# Editing a minibinder against a mannose-6-phosphate isomerase domain protein

The target was a mannose-6-phosphate isomerase type II C-terminal domain-containing protein.

Target sequence: MNVDSNEKVDRPWGYYINLYGDNNSGYRVKKIVVNVKGKLSLQSHDHRVEHWIIVKGEGRVIVGENCFSVGKGIHIYIPKKALHRIENIGEEDLELIETQIGDYLGEDDIIRYEDIYNRI

Starting binder: QLSNKQVAYSVVFILKMFAKYKIEDEKNGNGGKGEKFLEKAKKKFSKDKKMAKIVEILIKVLLQ

Backbone model:
Amino acid sequence: MNVDSNEKVDRPWGYYINLYGDNNSGYRVKKIVVNVKGKLSLQSHDHRVEHWIIVKGEGRVIVGENCFSVGKGIHIYIPKKALHRIENIGEEDLELIETQIGDYLGEDDIIRYEDIYNRI
Amino acid sequence: QLSNKQVAYSVVFILKMFAKYKIEDEKNGNGGKGEKFLEKAKKKFSKDKKMAKIVEILIKVLLQ
Repeated sequence: MNVDSNEKVDRPWGYYINLYGDNNSGYRVKKIVVNVKGKLSLQSHDHRVEHWIIVKGEGRVIVGENCFSVGKGIHIYIPKKALHRIENIGEEDLELIETQIGDYLGEDDIIRYEDIYNRI
Repeated sequence: QLSNKQVAYSVVFILKMFAKYKIEDEKNGNGGKGEKFLEKAKKKFSKDKKMAKIVEILIKVLLQ
């Protein structure tokens, strides 16, 4: 059924699927799948907050100065401008739903950093 | 119709509850609480066009 399909966007760490919303709706919802040992780049964004809900697997999360482990059912809030990253530390795909909320949700709001937390 | 902010927070709420029920289902050997919760969410939000579409998408993505 082609009307229900959303296209995967492949990345070296896994993939995501845009589920709903756009730059002008004030929110966007994505499913993010992180392969075993996959790690997203450390990022921040100025104009949006993010809510991450873990639905499968185990991860290690950085938000600001905090680094902690998460599993199914855990909610992570990412404020505007906060450094954040998630890494799969489990033995299966890590799956989360990301809800972006803000006045501007364009991809050019992403600031990527060197991994200043390699020593973890 | 719900505002965009109300839609966004409703999505976050639905996801939090689904994830918790999924944990309970796995502990109890497959009770189906996550699926039942999503069907209740579908019914609860059926009158809001944006939420109805989003909940249908979430059901397809989370229960596949």

All structures and binding effects described here were computed with a model, and none was measured.

## I54→V

The edit I54→V, in the binder's third helix, lowered predicted affinity. Isoleucine had rested against two target tyrosines, Y20 and Y27, while valine, one carbon shorter, reached only Y20. The lost reach may explain the drop, and I54 stayed.

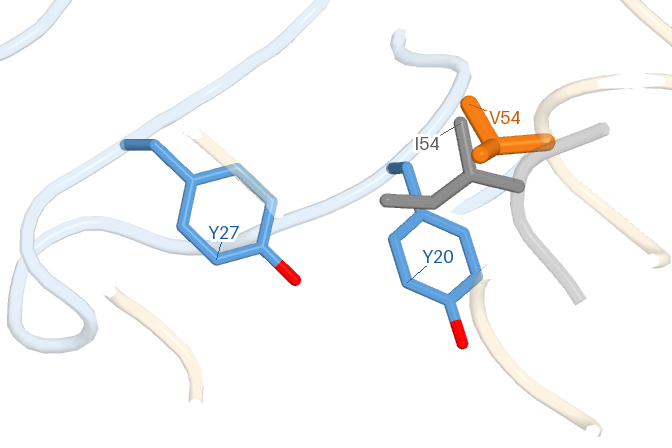
I54→V beside target Y20 and Y27, with the old side chain in gray, the new one in orange and target residues in blue. In every panel, a dashed line is a polar contact in that particular model; a bond that most other predictions lack is treated as absent in the text.

## V7→I

With V7→I in the first helix, the mutant scored above the starting binder and became the best design so far. Both side chains lay against the ring of target Y27. Isoleucine gained no new partner, but its extra carbon may have covered that ring a little better in this design.

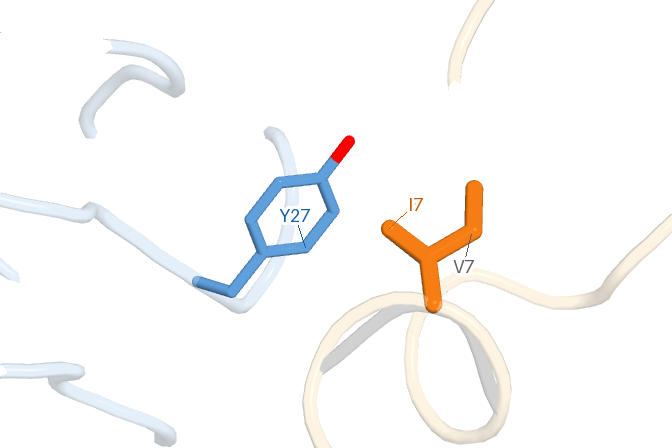
V7→I next to target Y27.

## K20→E

Reversing a charge in the first helix with K20→E had a negative predicted effect. Neither lysine nor glutamate held a steady contact with the target, though elsewhere binder V11 lost touch with target V29. An indirect effect on the helix or its placement was possible, but the contacts gave no clear cause. K20 was kept.

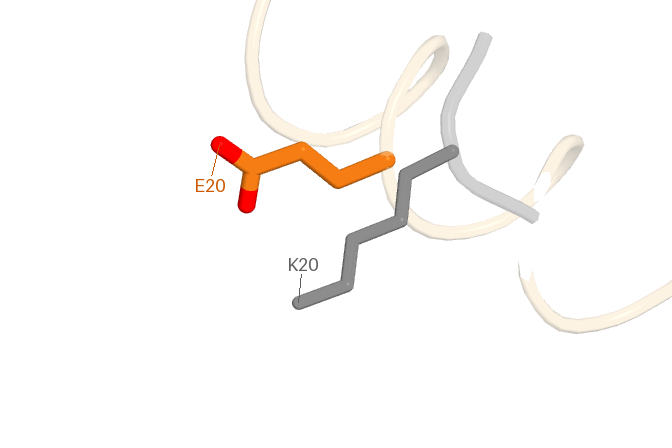
K20→E, with no target residue near enough to be drawn.

## A8→Q

The mutant carrying A8→Q scored far below the best design so far and was dropped. Alanine's methyl group, on the first helix, had been tucked against target Y27 and I101. With glutamine, the model could not place the binder confidently, so its new contacts were unknown. A long polar side chain probably had too little room there.

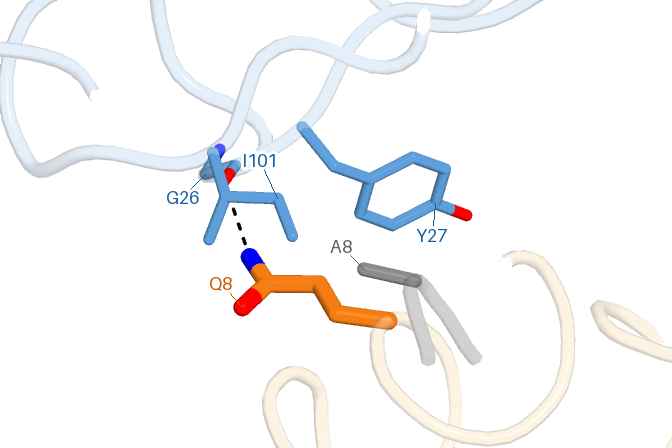
A8→Q among target G26, Y27 and I101.

## A8→G

Predicted affinity was higher with A8→G, and the edit joined I7 in the best design so far. Glycine only grazed target Y27, T99 and I101, but contacts appeared elsewhere: binder V11 met target T99, and binder I57 met target Y20.

Glycine usually costs a helix some stability. Here, removing the methyl group may have let the binder settle closer to the target's strands, a reading that also fitted the result with the bulkier glutamine.

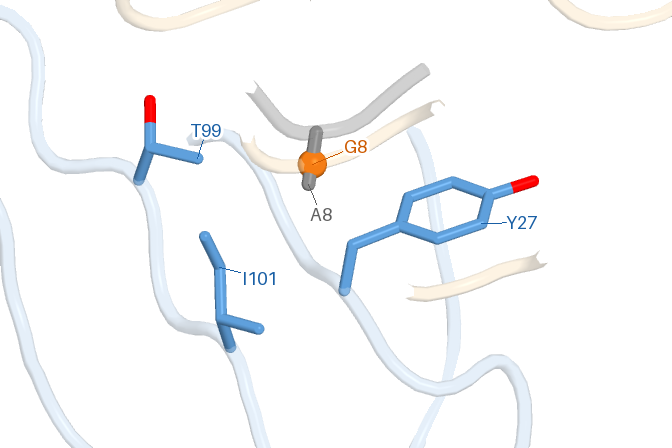
A8→G facing target Y27, T99 and I101.

## L62→S

L62→S, near the end of the third helix, had a large negative predicted effect and was discarded. By this stage leucine made only glancing contact with target V55 and I97, and serine made no steady contact at all. So small a loss hardly accounted for the drop. Leucine may also have shielded this hydrophobic patch from water or supported the binder's own fold, jobs that suit a small polar residue poorly.

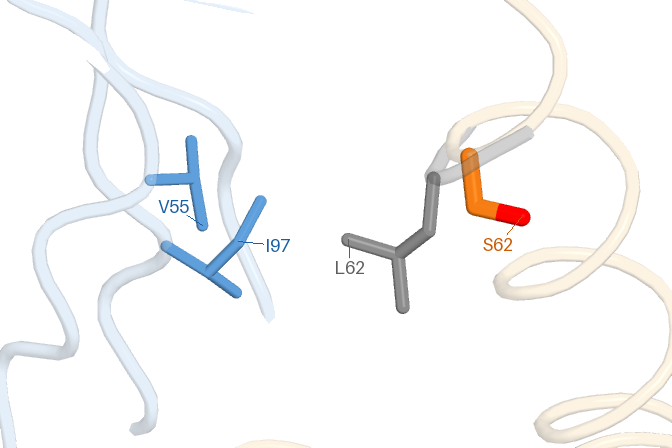
L62→S near target V55 and I97.

## A19→V

Predicted affinity was essentially unchanged by A19→V in the first helix. Alanine had touched target G73, and valine added the neighboring loop residue K72. The larger side chain was tolerated, but its extra contact brought no evident benefit, so it was not adopted.

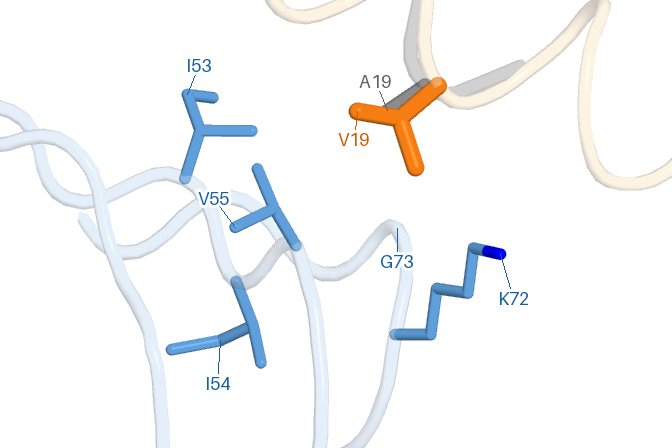
A19→V with target I53, I54, V55, K72 and G73.

## Y9→W

Enlarging an aromatic side chain in the first helix with Y9→W gave a mutant that scored below the best design so far. Tyrosine had leaned on target I101, and tryptophan kept that contact while also reaching target H51. The contacts did not explain the decline, although the wider double ring may have fitted awkwardly. Y9 remained.

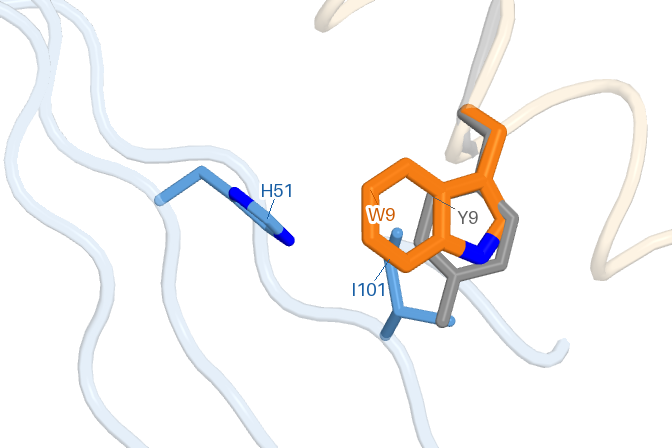
Y9→W alongside target H51 and I101.

## A19→G

The predicted effect of A19→G was positive, making the mutant with I7, G8 and G19 the best design so far. Alanine's contact with target G73 faded to a light brush. Meanwhile binder L62 settled against target V55, and binder V11 lost its contact with target V29.

These distant changes suggested a small shift in how the binder sat. Since valine had been neutral here, simple crowding seemed an incomplete explanation, and glycine's backbone flexibility may have mattered.

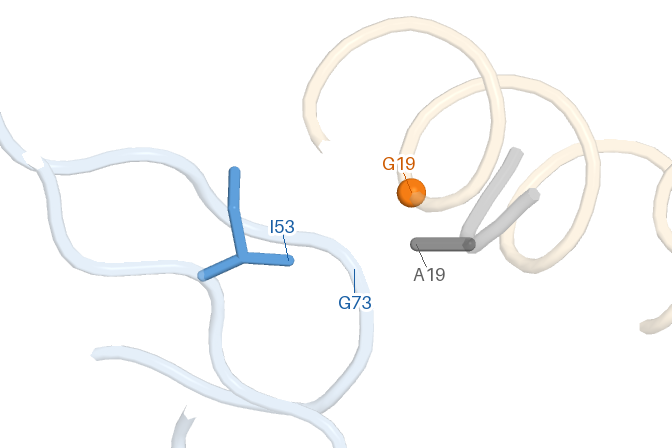
A19→G near target I53 and G73.

## V12→T

Predicted affinity was much lower after V12→T, in the middle of the first helix, and the edit was rejected. Valine had nestled against target H51 and T99. Threonine, similar in shape but with a hydroxyl replacing one methyl, kept H51 and formed a hydrogen bond to T99. Binder V11 also lost its contact with T99.

A hydroxyl must shed water to enter an interface, and one hydrogen bond does not always repay that cost. This site appeared to prefer a fully nonpolar side chain.

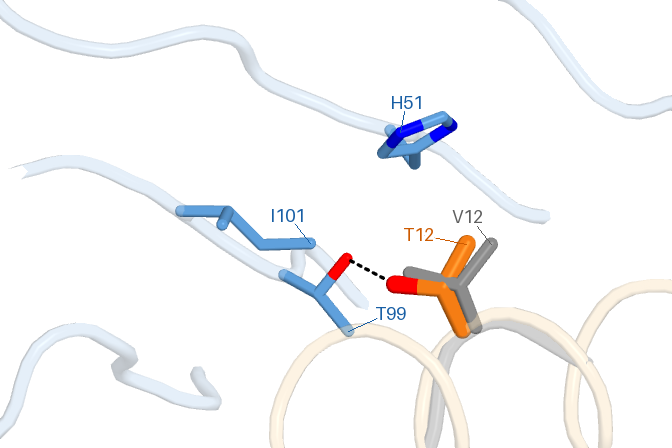
V12→T among target H51, T99 and I101.

## I7→V

Reverting the first-helix position with I7→V produced a mutant that scored about level with the best design so far. Either residue lay against target Y27. Isoleucine's earlier advantage did not show once both glycines were present, so it may have depended on the surrounding sequence. With nothing gained, I7 stayed.

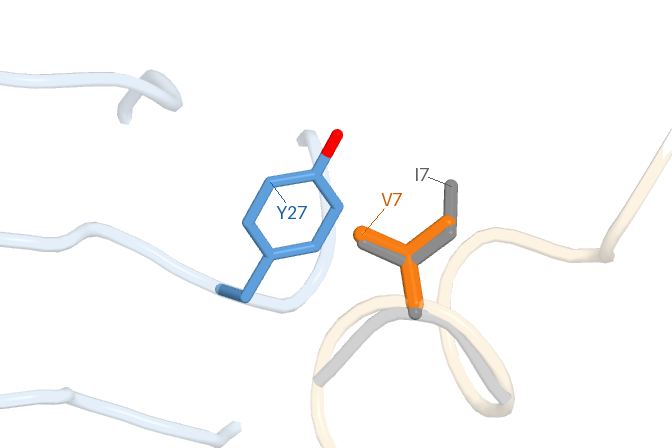
I7→V beside target Y27.

## I54→L

The edit I54→L moved a branch point in this third-helix side chain, and predicted affinity fell. Isoleucine by now contacted only target Y20, as did leucine. Elsewhere, binder K16 gained a contact with target I53, while binder L62 lost target V55.

With both valine and leucine scoring lower, the position seemed to need isoleucine's particular combination of length and branching. I54 was retained.

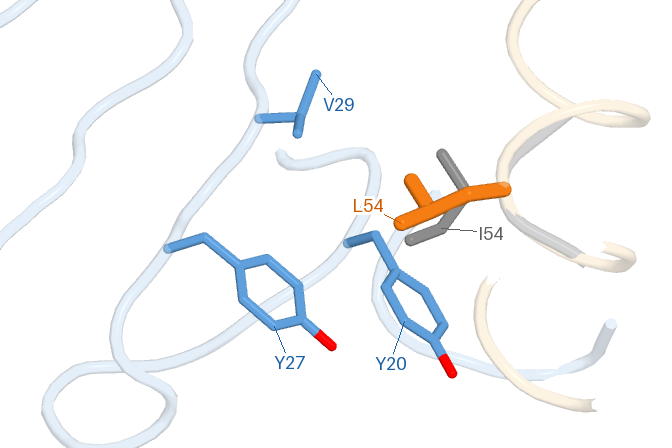
I54→L with target Y20, Y27 and V29.

## L15→I

Swapping isomers in the first helix with L15→I had a strongly negative predicted effect, so leucine stayed. Both residues contacted target I53 and I97, but in the mutant binder L62 again came away from target V55. Isoleucine branches right next to the backbone, which makes it less comfortable in a helix and puts its bulk in a different place. That may have disturbed the fit across this hydrophobic patch, even with the same partners in reach.

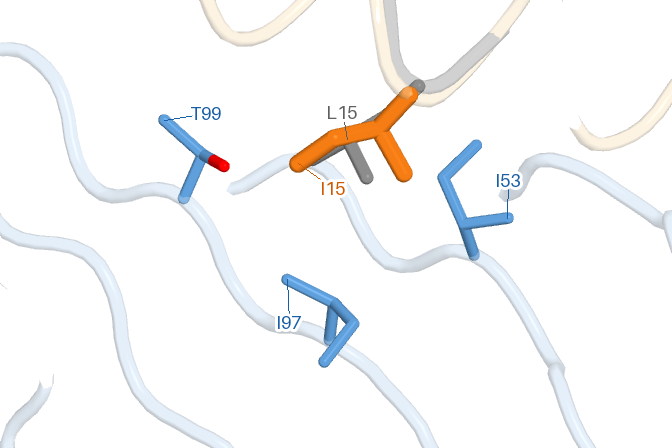
L15→I facing target I53, I97 and T99.

## I7→L

With I7→L, the mutant scored below the best design so far and was set aside. Leucine kept the first helix's contact with target Y27, and binder I54 regained its own contact with that tyrosine, so no lost partner explained the result. Valine and isoleucine both branch at the first side-chain carbon, and that shape may have suited the ring better.

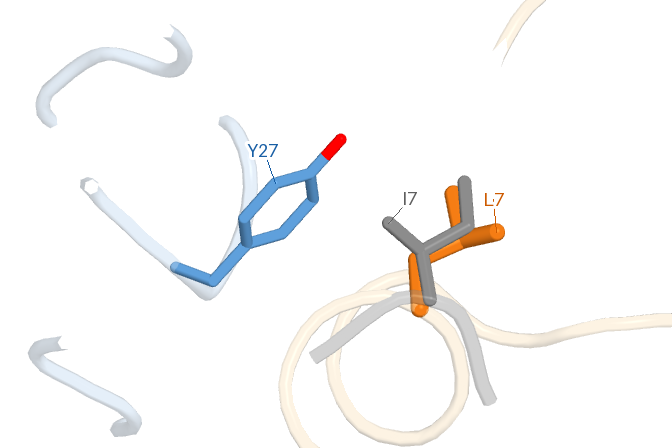
I7→L against target Y27.

## V11→I

The predicted effect of V11→I, in the first helix, was neutral. Valine had contacted only target T99, whereas isoleucine also reached target Y27 and V29. There was evidently room for another carbon, but the broader contact did not raise predicted affinity, and V11 was kept.

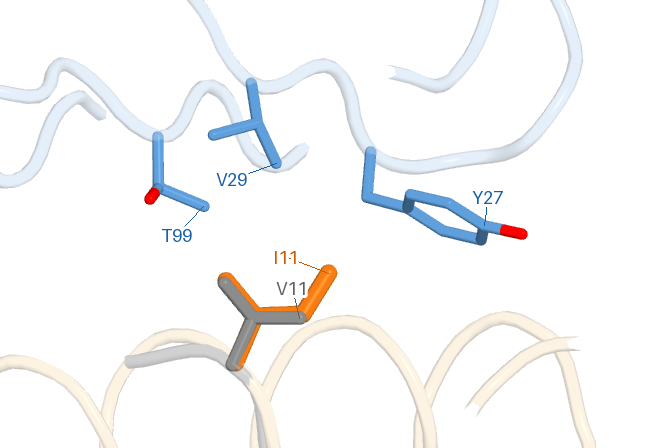
V11→I among target Y27, V29 and T99.

## Q64→R

Q64→R, in the loop at the binder's C-terminus, left predicted affinity about where it was. Glutamine had formed a hydrogen bond with target E95. Arginine could in principle have paired with that acidic residue, but it made no steady contact. A bond at a flexible chain end probably contributed little, and the edit was not carried forward.

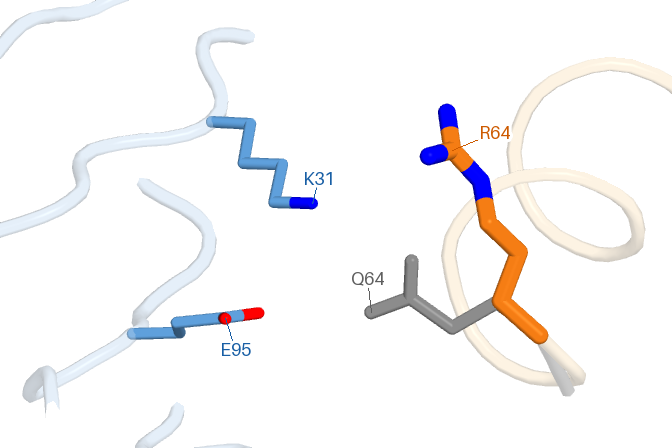
Q64→R near target K31 and E95.

## The resulting design

The best design overall carried V7→I, A8→G and A19→G, all in the first helix. It scored far above the starting binder, and the model was confident in its interface.

Final binder: QLSNKQIGYSVVFILKMFGKYKIEDEKNGNGGKGEKFLEKAKKKFSKDKKMAKIVEILIKVLLQ

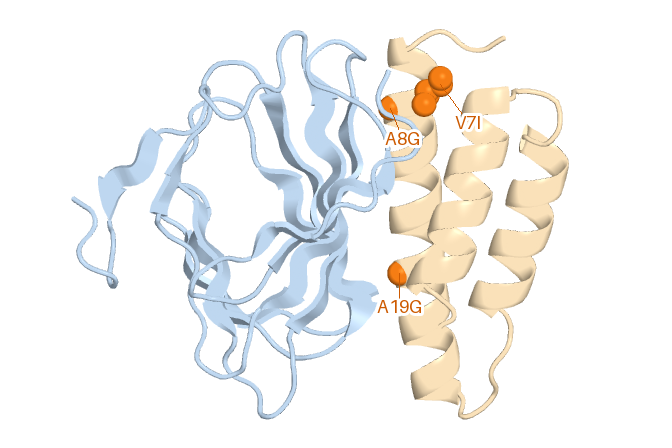
The whole final complex, with the target in pale blue, the binder in pale orange and the side chains that differ from the start as orange spheres.

## What this target wants from a binder

The predictions favored two helices laid over a largely hydrophobic surface of the target's strands. On the first helix, they favored nonpolar V12 against target H51 and T99, and L15 against target I53 and I97. Binder position 7, on target Y27, did best with isoleucine or, in the later design, valine. Position 11 accepted either of those, and tyrosine was preferred to tryptophan at position 9, beside target I101. Glycine was favored at binder positions 8 and 19, possibly because it let the helix settle into place.

On the third helix, the predictions favored I54 against target Y20 and L62 against target V55. Binder K50, K53, I57 and V61 extended this face over target Y20, L19 and K31, but were never edited. Also untested were binder N4's hydrogen bond to the backbone of target S25 and binder E26's salt bridge with target K72. Binder Q64's hydrogen bond appeared dispensable.

The edits to avoid, by these predictions, were above all a long side chain such as glutamine at binder position 8, polar replacements at 12 and 62, and isoleucine at 15. Leucine at 7, valine or leucine at 54, and glutamate at 20 carried smaller penalties. Reaching more target residues did not by itself raise predicted affinity, and the shape of each side chain appeared to matter more.